# Mutating a nanobody against a bacterial protein tyrosine/serine phosphatase

The target is a bacterial protein tyrosine/serine phosphatase: MKTITKTLTLLVFLLSAATLYAEEPRVRPDTWARPIINTDLKNWHRVDDKVYRSAQPNAEEMNAVESFGIEEVLNLRNLFSDDDEAEGTGLVLHRIPSSAGRMTREQVTEALKIINDAKGPILVHCWHGADRTGAVVAAWRMAAHGWSAEAAIDEMVNGGFNFHATYDNLITLLKGLDVEQVRRDAGLPARP

The starting nanobody, numbered sequentially rather than by an antibody scheme: QVQLQESGGGLVQPGGSLRLSCIASGRTFDIFVAGWFRQVPGKERTFVSGINWAGGNAYYVNSVKGRFTISRDRAKNTVYLQMNSLKPEDTAVYYCAAQSLRTARIYWGQGTQVTVSS

The two are predicted to dock like this:
């Protein structure tokens, strides 16, 4: 009891000192992707009713993903497929080879078309589930949810997915998207 | 103010069975995912099984597949863990967890002891 109390007092003191030199930590928006109760698959989050995101699943984790009710997987990794990891599952596998420093509008648009065309819940992933995955999810927020580029980038960068600050090109890509053209090219329904 | 209450733990011989229950109560609680974790003294809490609340889809850590079955009763806000073919290595405190759909917060129960010994 006393040891736990002292630890809590020290932690509160350290947090108070941090707030003296920085803006108050913001509350994570409820609209941002929500973590899935899981200790193995890194960055596994629900984006919306259809779209999920994560780091690279291993074979056991692919089985868990399928068992959860996810039906399709979009792999954004440049050099590696999911064939081995998804062996024995009924998951529908899609792949768009990409690298985080060179991701293109065309790759993003193709990813959104795959997501839109998916018949059931779909998992989007790369290596860490942060940069390429984050860019595709941000574009999906803009195209399908009507989010501003600023709001979508905020989720990508600040949502706790460990986005790497070196990929300013992804921020530039998202700010430069012609959302209406992307919606048309991806086959999203006309807005009412 | 969500509260989780586990029950059903106890002492059992290897090869035996136990059924854990966890009742979620509180104002306006809308469960997204519920699950079970376990903790051996001196070690971190580890994942055992989860269930997607709306669809009832269950997922498991490999060490319990085929032996444990998670289920839920949506009307009673209750999650269950049927544990069959129990082994000494299943000995742990079992914690129920439930994640709110609206807030994404994860709520934890107090834990129930499961002891498997010959």
């Amino acid at each position: 009891m006393k040891t736990i109390t002292k630890t809590l007092t020290l932690l509160v003191f350290l947090l108070s000192a941090a707030t003296l030199y920085a803006e108050e930590p913001r509350v994570r928006p409820d609209t941002w992707a929500r973590p899935i109760i899981n200790t193995d698959l890194k960055n596994w989050h629900r984006v919306d009713d259809k779209v999920y995101r994560s780091a690279q699943p291993n074979a056991e984790e692919m089985n868990a993903v399928e068992s959860f009710g996810i039906e399709e997987v979009l792999n954004l990794r440049n050099l590696f497929s999911d064939d081995d990891e998804a062996e024995g599952t009924g998951l529908v596998l899609h792949r768009i080879p990409s690298s985080a420093g060179r991701m293109t509008r065309e790759q993003v648009t193709e990813a959104l078309k795959i997501i839109n065309d998916a018949k059931g819940p779909i998992l989007v992933h790369c290596w860490h589930g942060a940069d390429r995955t984050g860019a595709v999810v941000a574009a999906w927020r803009m195209a399908a949810h009507g989010w501003s580029a600023e709001a979508a980038i905020d989720e990508m960068v600040n949502g706790g997915f460990n986005f790497h600050a070196t990929y300013d090109n992804l921020i530039t890509l998202l700010k430069g998207l012609d959302v209406e053209q992307v919606r048309r090219d991806a086959g999203l329904p006309a807005r009412p | 103010q969500v509260q989780l209450q586990e029950s059903g733990g106890g002492l059992v011989q290897p090869g035996g069975s136990l059924r854990l229950s966890c009742i979620a109560s509180g104002r306006t609680f809308d469960i997204f995912v519920a699950g079970w974790f376990r903790q051996v003294p001196g070690k971190e809490r580890t994942f055992v099984s989860g269930i997607n609340w709306a669809g009832g889809n269950a997922y498991y850590v490999n060490s319990v597949k085929g032996r444990f079955t998670i289920s839920r009763d949506r009307a009673k806000n209750t999650v269950y863990l049927q544990m069959n073919s129990l082994k000494p290595e299943d000995t742990a405190v079992y914690y129920c967890a439930a994640q709110s759909l609206r807030t994404a917060r994860i709520y934890w129960g107090q834990g129930t002891q499961v002891t498997v010994s010959s």

All structures and binding outcomes here are computed predictions, not measurements.

## Round 1: R105P

Arg105, in the nanobody's CDR3, has no lasting contact with the target. The R105P mutation is predicted to compromise affinity severely, so the starting design remains our reference, the best design so far. The variant cannot be placed reliably on the target. Proline restricts the backbone and removes its amide hydrogen, so it may distort a loop whose neighbouring residues do make contact.

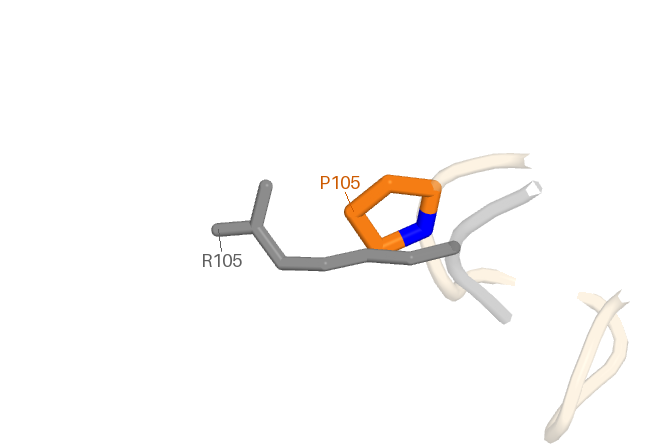
R105P laid onto the earlier pose, with the old side chain gray and the new one orange; target residues, blue in other close-ups, are too distant to appear. Throughout, dashed lines are the polar contacts of just the one model drawn; the discussion ignores those that don't recur across predictions.

## Round 2: Q99L

Gln99 in CDR3 hydrogen-bonds to the backbone of target Pro35 and rests against target Ile37. Q99L is computed to be highly unfavorable for binding and is dropped. No convincing binding mode emerges. Leucine is of similar size, but its side chain cannot hydrogen-bond, which suggests that the polar link to the target's backbone matters.

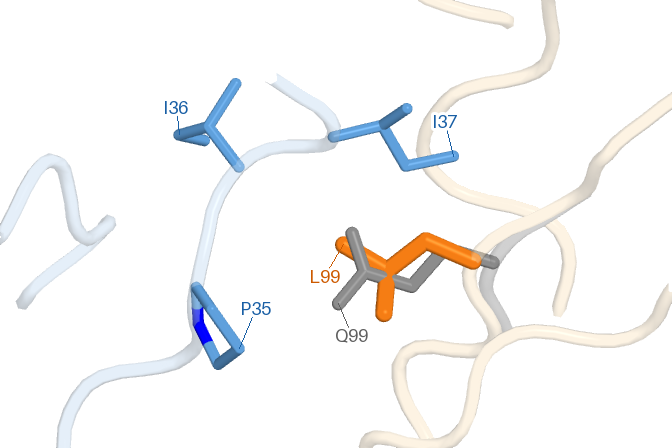
Q99L laid onto the earlier pose, beside target Pro35, Ile36 and Ile37.

## Round 3: N57G

Asn57 in CDR2 lies against Phe68, on a target helix. The N57G variant's predicted affinity rises above the reference, and the mutation is carried forward. Gly57 only grazes target Ser67 and Phe68, and the backbone of nanobody Asn62 loses its hydrogen bond to target Glu60. The contacts therefore don't explain the gain; perhaps glycine lets CDR2 turn with less strain.

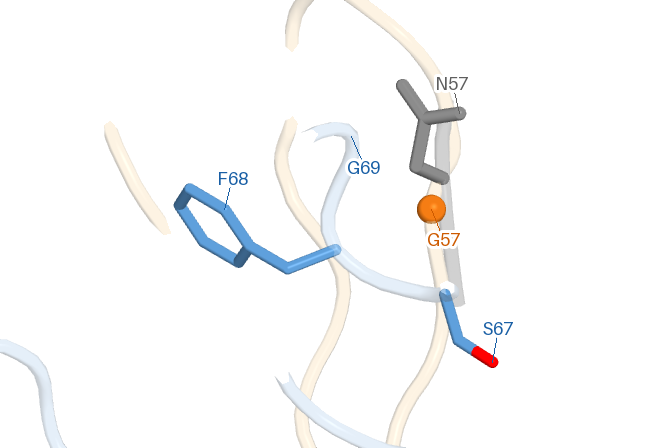
N57G with target Ser67, Phe68 and Gly69.

## Round 4: T103S

Thr103 in CDR3 just brushes the target's loop residues Asp30 and Arg34. The T103S mutation boosts modelled affinity and joins N57G in the reference. Serine makes the same faint contacts, so the cause is unclear. It keeps the hydroxyl while shedding the branching methyl, which might help the loop settle.

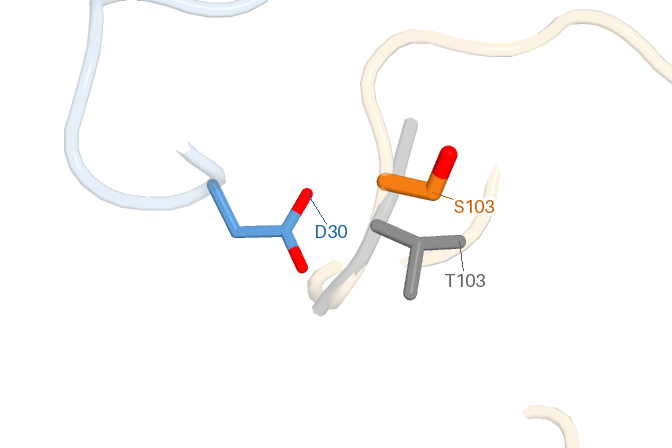
T103S near target Asp30.

## Round 5: N52Y

Asn52 in CDR2 sits against target Phe68 and hydrogen-bonds to its backbone. N52Y is predicted to be roughly neutral for binding, and the reference keeps asparagine. The nanobody docks differently, however: Tyr52 hydrogen-bonds to target Arg28 and His45 and leans on Arg28, Pro35 and Gly160. The ring may not fit the original site, and the alternative arrangement offers no evident advantage.

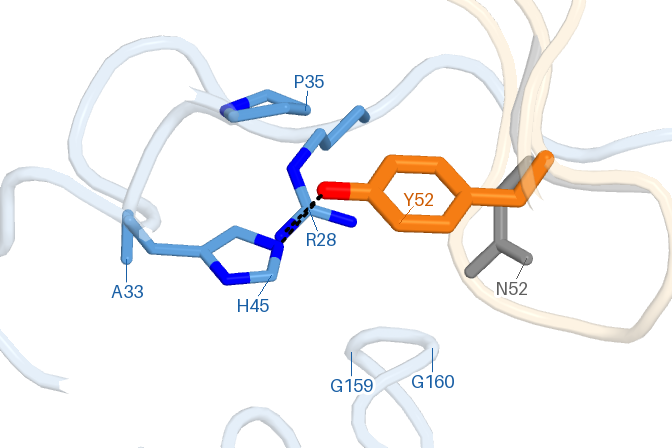
N52Y with the old binder laid onto the new pose, among target residues including Arg28, Pro35, His45 and Gly160.

## Round 6: A104H

Ala104 in CDR3 makes glancing contact with target Arg28, Asp30, Arg34 and Pro35. The A104H variant's expected affinity sinks far below the reference, so alanine stays. No dependable complex is found. A methyl group fits beside this target loop, whereas an imidazole ring probably crowds it.

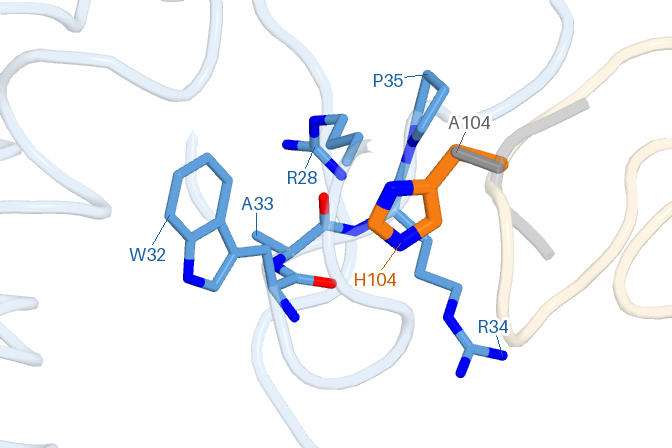
A104H laid onto the earlier pose, with target Arg28 and Trp32 through Pro35.

## Round 7: A97S

Ala97, at the base of CDR3, only just reaches target Ile37. The A97S mutation is predicted to boost affinity, and the reference now carries it alongside N57G and T103S. Ser97 touches Ile37 just as lightly and gains no hydrogen bond to the target. Its hydroxyl might steady the base of the loop, but the contacts offer no explanation.

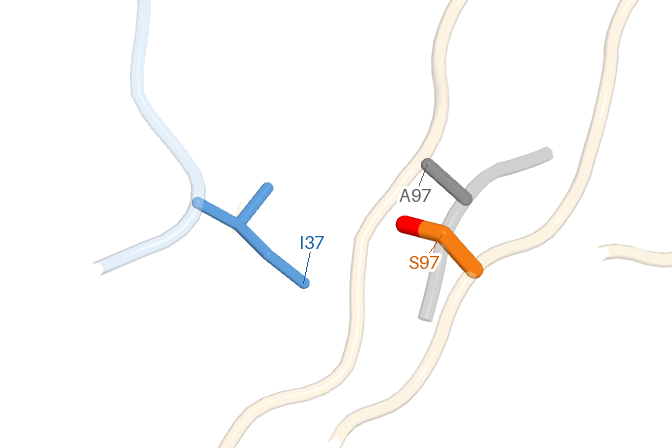
A97S beside target Ile37.

## Round 8: I106F

Ile106 in CDR3 makes a hydrophobic contact with target Ile37. I106F is modelled as unfavorable for binding and is left behind. Phe106 still meets Ile37, and new contacts appear elsewhere: nanobody Val33 with target Asn38, nanobody Phe47 with target Asp40, and a hydrogen bond from nanobody Tyr59 to the Asn38 backbone. The larger ring may nudge the interface into a poorer fit, despite the added contacts.

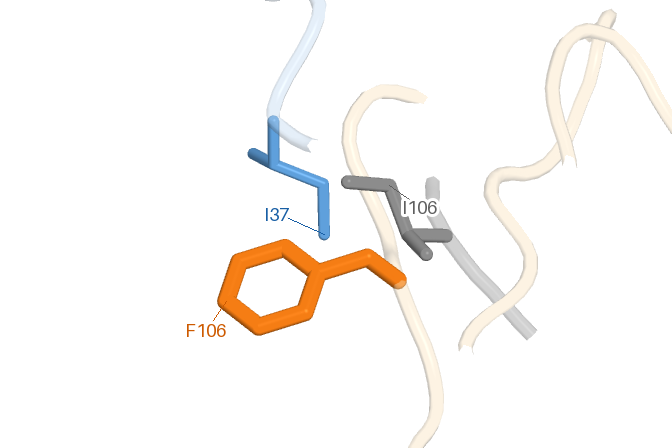
I106F beside target Ile37.

## Round 9: Y59M

Tyr59 in CDR2 hydrogen-bonds to the backbone of target Ile37 while nestling against target Trp44, Ala64 and Phe68. The Y59M variant's computed affinity falls far below the reference, which stays unchanged. The nanobody no longer finds a well-defined position. Methionine is hydrophobic, but without the rigid ring or the hydroxyl it probably cannot bridge the target's loop and helix.

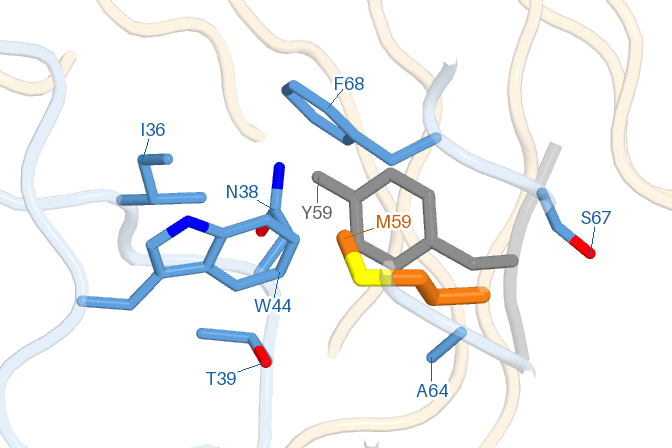
Y59M among target residues including Trp44, Ala64 and Phe68.

## Round 10: Q99N

In the current reference, Gln99 of CDR3 retains its hydrogen bond to the backbone of target Pro35. The Q99N mutation sharply compromises predicted affinity and is discarded. There is no trustworthy docking to inspect. Asparagine keeps the amide but is a methylene shorter, so together with Q99L this suggests that the position needs both the polar group and the reach.

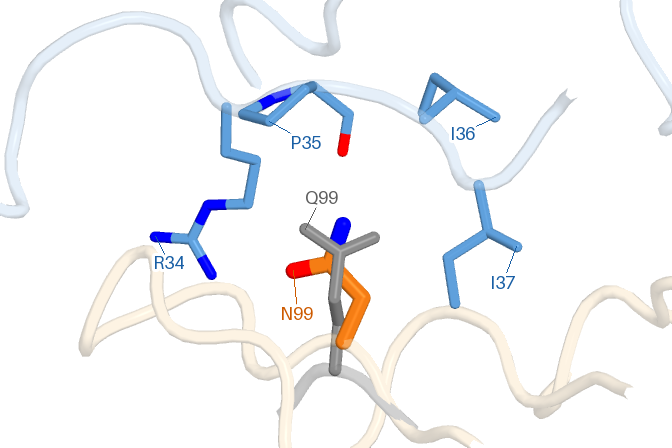
Q99N laid onto the earlier pose, along target Arg34 through Ile37.

## Round 11: F32T

Phe32 in CDR1 is tucked against target Ile36, Arg46 and Phe68. F32T is predicted to be strongly unfavorable for binding, so phenylalanine is retained. The variant's placement on the target is uncertain. Small, polar threonine probably cannot cover a patch whose aliphatic, guanidinium and aromatic groups all suit a phenyl ring.

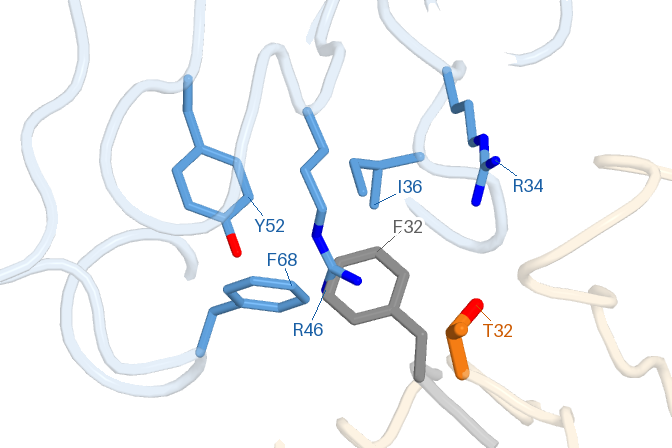
F32T with target Arg34, Ile36, Arg46, Tyr52 and Phe68.

## Round 12: A98L

Ala98 in CDR3 has only a marginal contact with target Ile37. The A98L variant's modelled affinity stays about level with the reference, and the mutation is not adopted. Leu98 makes no persistent contact with the target. The extra bulk probably points away from the interface, where it neither helps nor hinders.

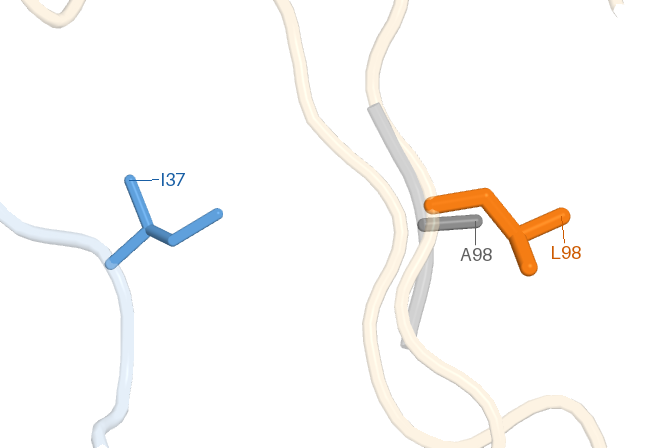
A98L with target Ile37.

## Round 13: A58G

Ala58, next to Gly57 in CDR2, skims target Ser67. The A58G mutation is expected to compromise affinity and is set aside. Gly58 still skims Ser67, while nanobody Gly57 gains a backbone-to-backbone hydrogen bond with that residue and the backbone of nanobody Arg102 bonds to target Arg34. These gains don't account for the result; consecutive glycines may make CDR2 too flexible and costly to order.

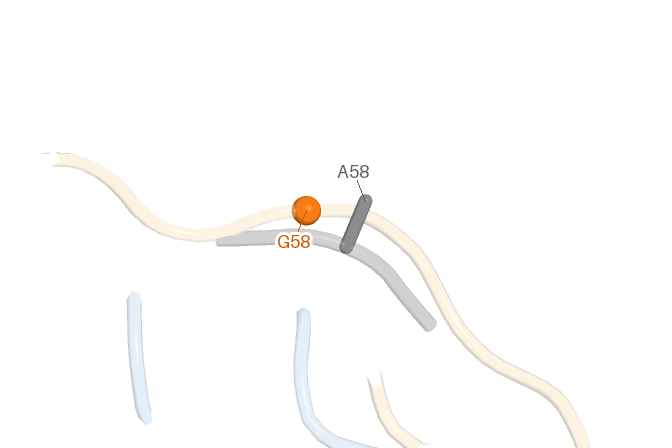
A58G, with no target residue near enough to be drawn.

## Round 14: Y59Q

Tyr59 in CDR2 links the target's Ile37 backbone to the surface formed by its Trp44, Ala64 and Phe68. Y59Q is computed to be very unfavorable for binding, and the reference stands. No credible bound arrangement results. Glutamine can hydrogen-bond, but a flexible polar chain apparently cannot replace a hydroxyl held on a ring.

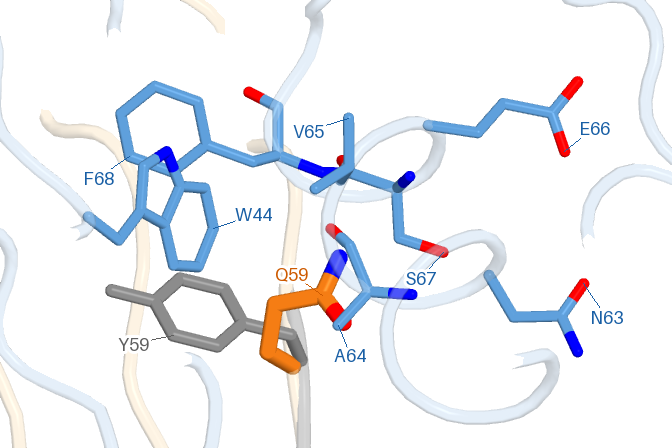
Y59Q laid onto the earlier pose, with target Trp44 and Asn63 through Phe68.

## Round 15: Y59F

This mutation removes only the hydroxyl from CDR2's Tyr59, the residue that bonds to the target's Ile37 backbone and contacts its Trp44, Ala64 and Phe68. The Y59F variant's predicted affinity sinks far below the reference, so tyrosine stays. Phe59 still lies against Ala64 and Phe68 but loses the hydrogen bond and the Trp44 contact. A bond gained between the nanobody's Arg102 backbone and target Arg34 does not compensate. The ring alone seems insufficient, most likely because the hydroxyl anchors it to the target loop.

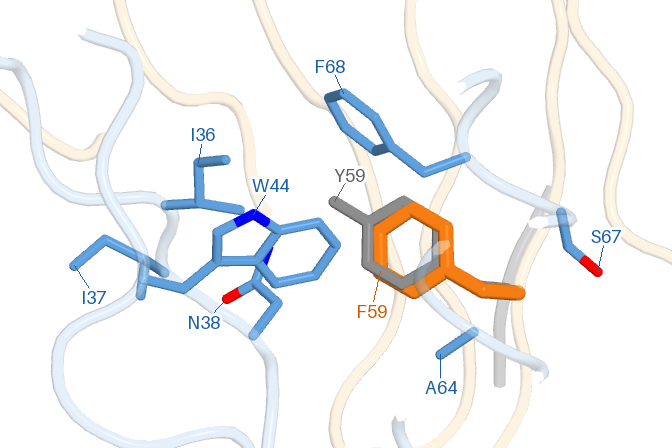
Y59F among target residues including Ile37, Trp44, Ala64 and Phe68.

## The final design: N57G, A97S and T103S

The best design overall combines N57G, A97S and T103S. It is predicted to bind far better than the starting nanobody, although confidence in its modelled interface is only moderate.

Its sequence is: QVQLQESGGGLVQPGGSLRLSCIASGRTFDIFVAGWFRQVPGKERTFVSGINWAGGGAYYVNSVKGRFTISRDRAKNTVYLQMNSLKPEDTAVYYCSAQSLRSARIYWGQGTQVTVSS

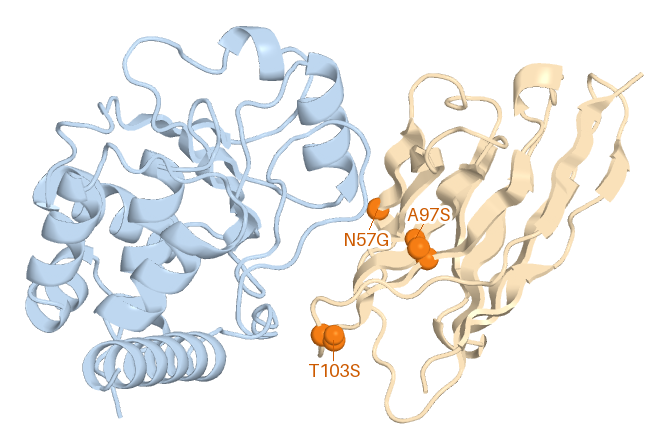
The final complex, with the target pale blue, the nanobody pale orange and the mutations N57G, A97S and T103S as orange spheres.

## What this target wants from a binder

The predictions favor a binder that covers the hydrophobic surface around target Ile37 and Phe68 and hydrogen-bonds to the nearby backbone. On the nanobody, that means tyrosine at 59, with its ring against the helix and its hydroxyl reaching the Ile37 backbone; glutamine at 99, long enough to reach the Pro35 backbone; and a large side chain, probably aromatic, at 32. At 106, isoleucine is preferred to phenylalanine.

Nanobody Asn52 holds the backbone of target Phe68, and tyrosine there changes the docking without a predicted gain. Nanobody Val33, Phe37 and Phe47 add packing, Asn62 bonds to target Glu60, and the backbones of nanobody Ser100 and Leu101 engage target Arg34, though none of these positions is tested by mutation.

The predicted gains come from small side chains at the margins of the interface: glycine at 57 and serine at 97 and 103. The predictions argue against replacing the anchors at 32, 59 and 99, and against proline at 105, histidine-sized bulk at 104 and a further glycine at 58. Extra contacts alone are a poor guide, since both I106F and A58G add them while lowering computed affinity.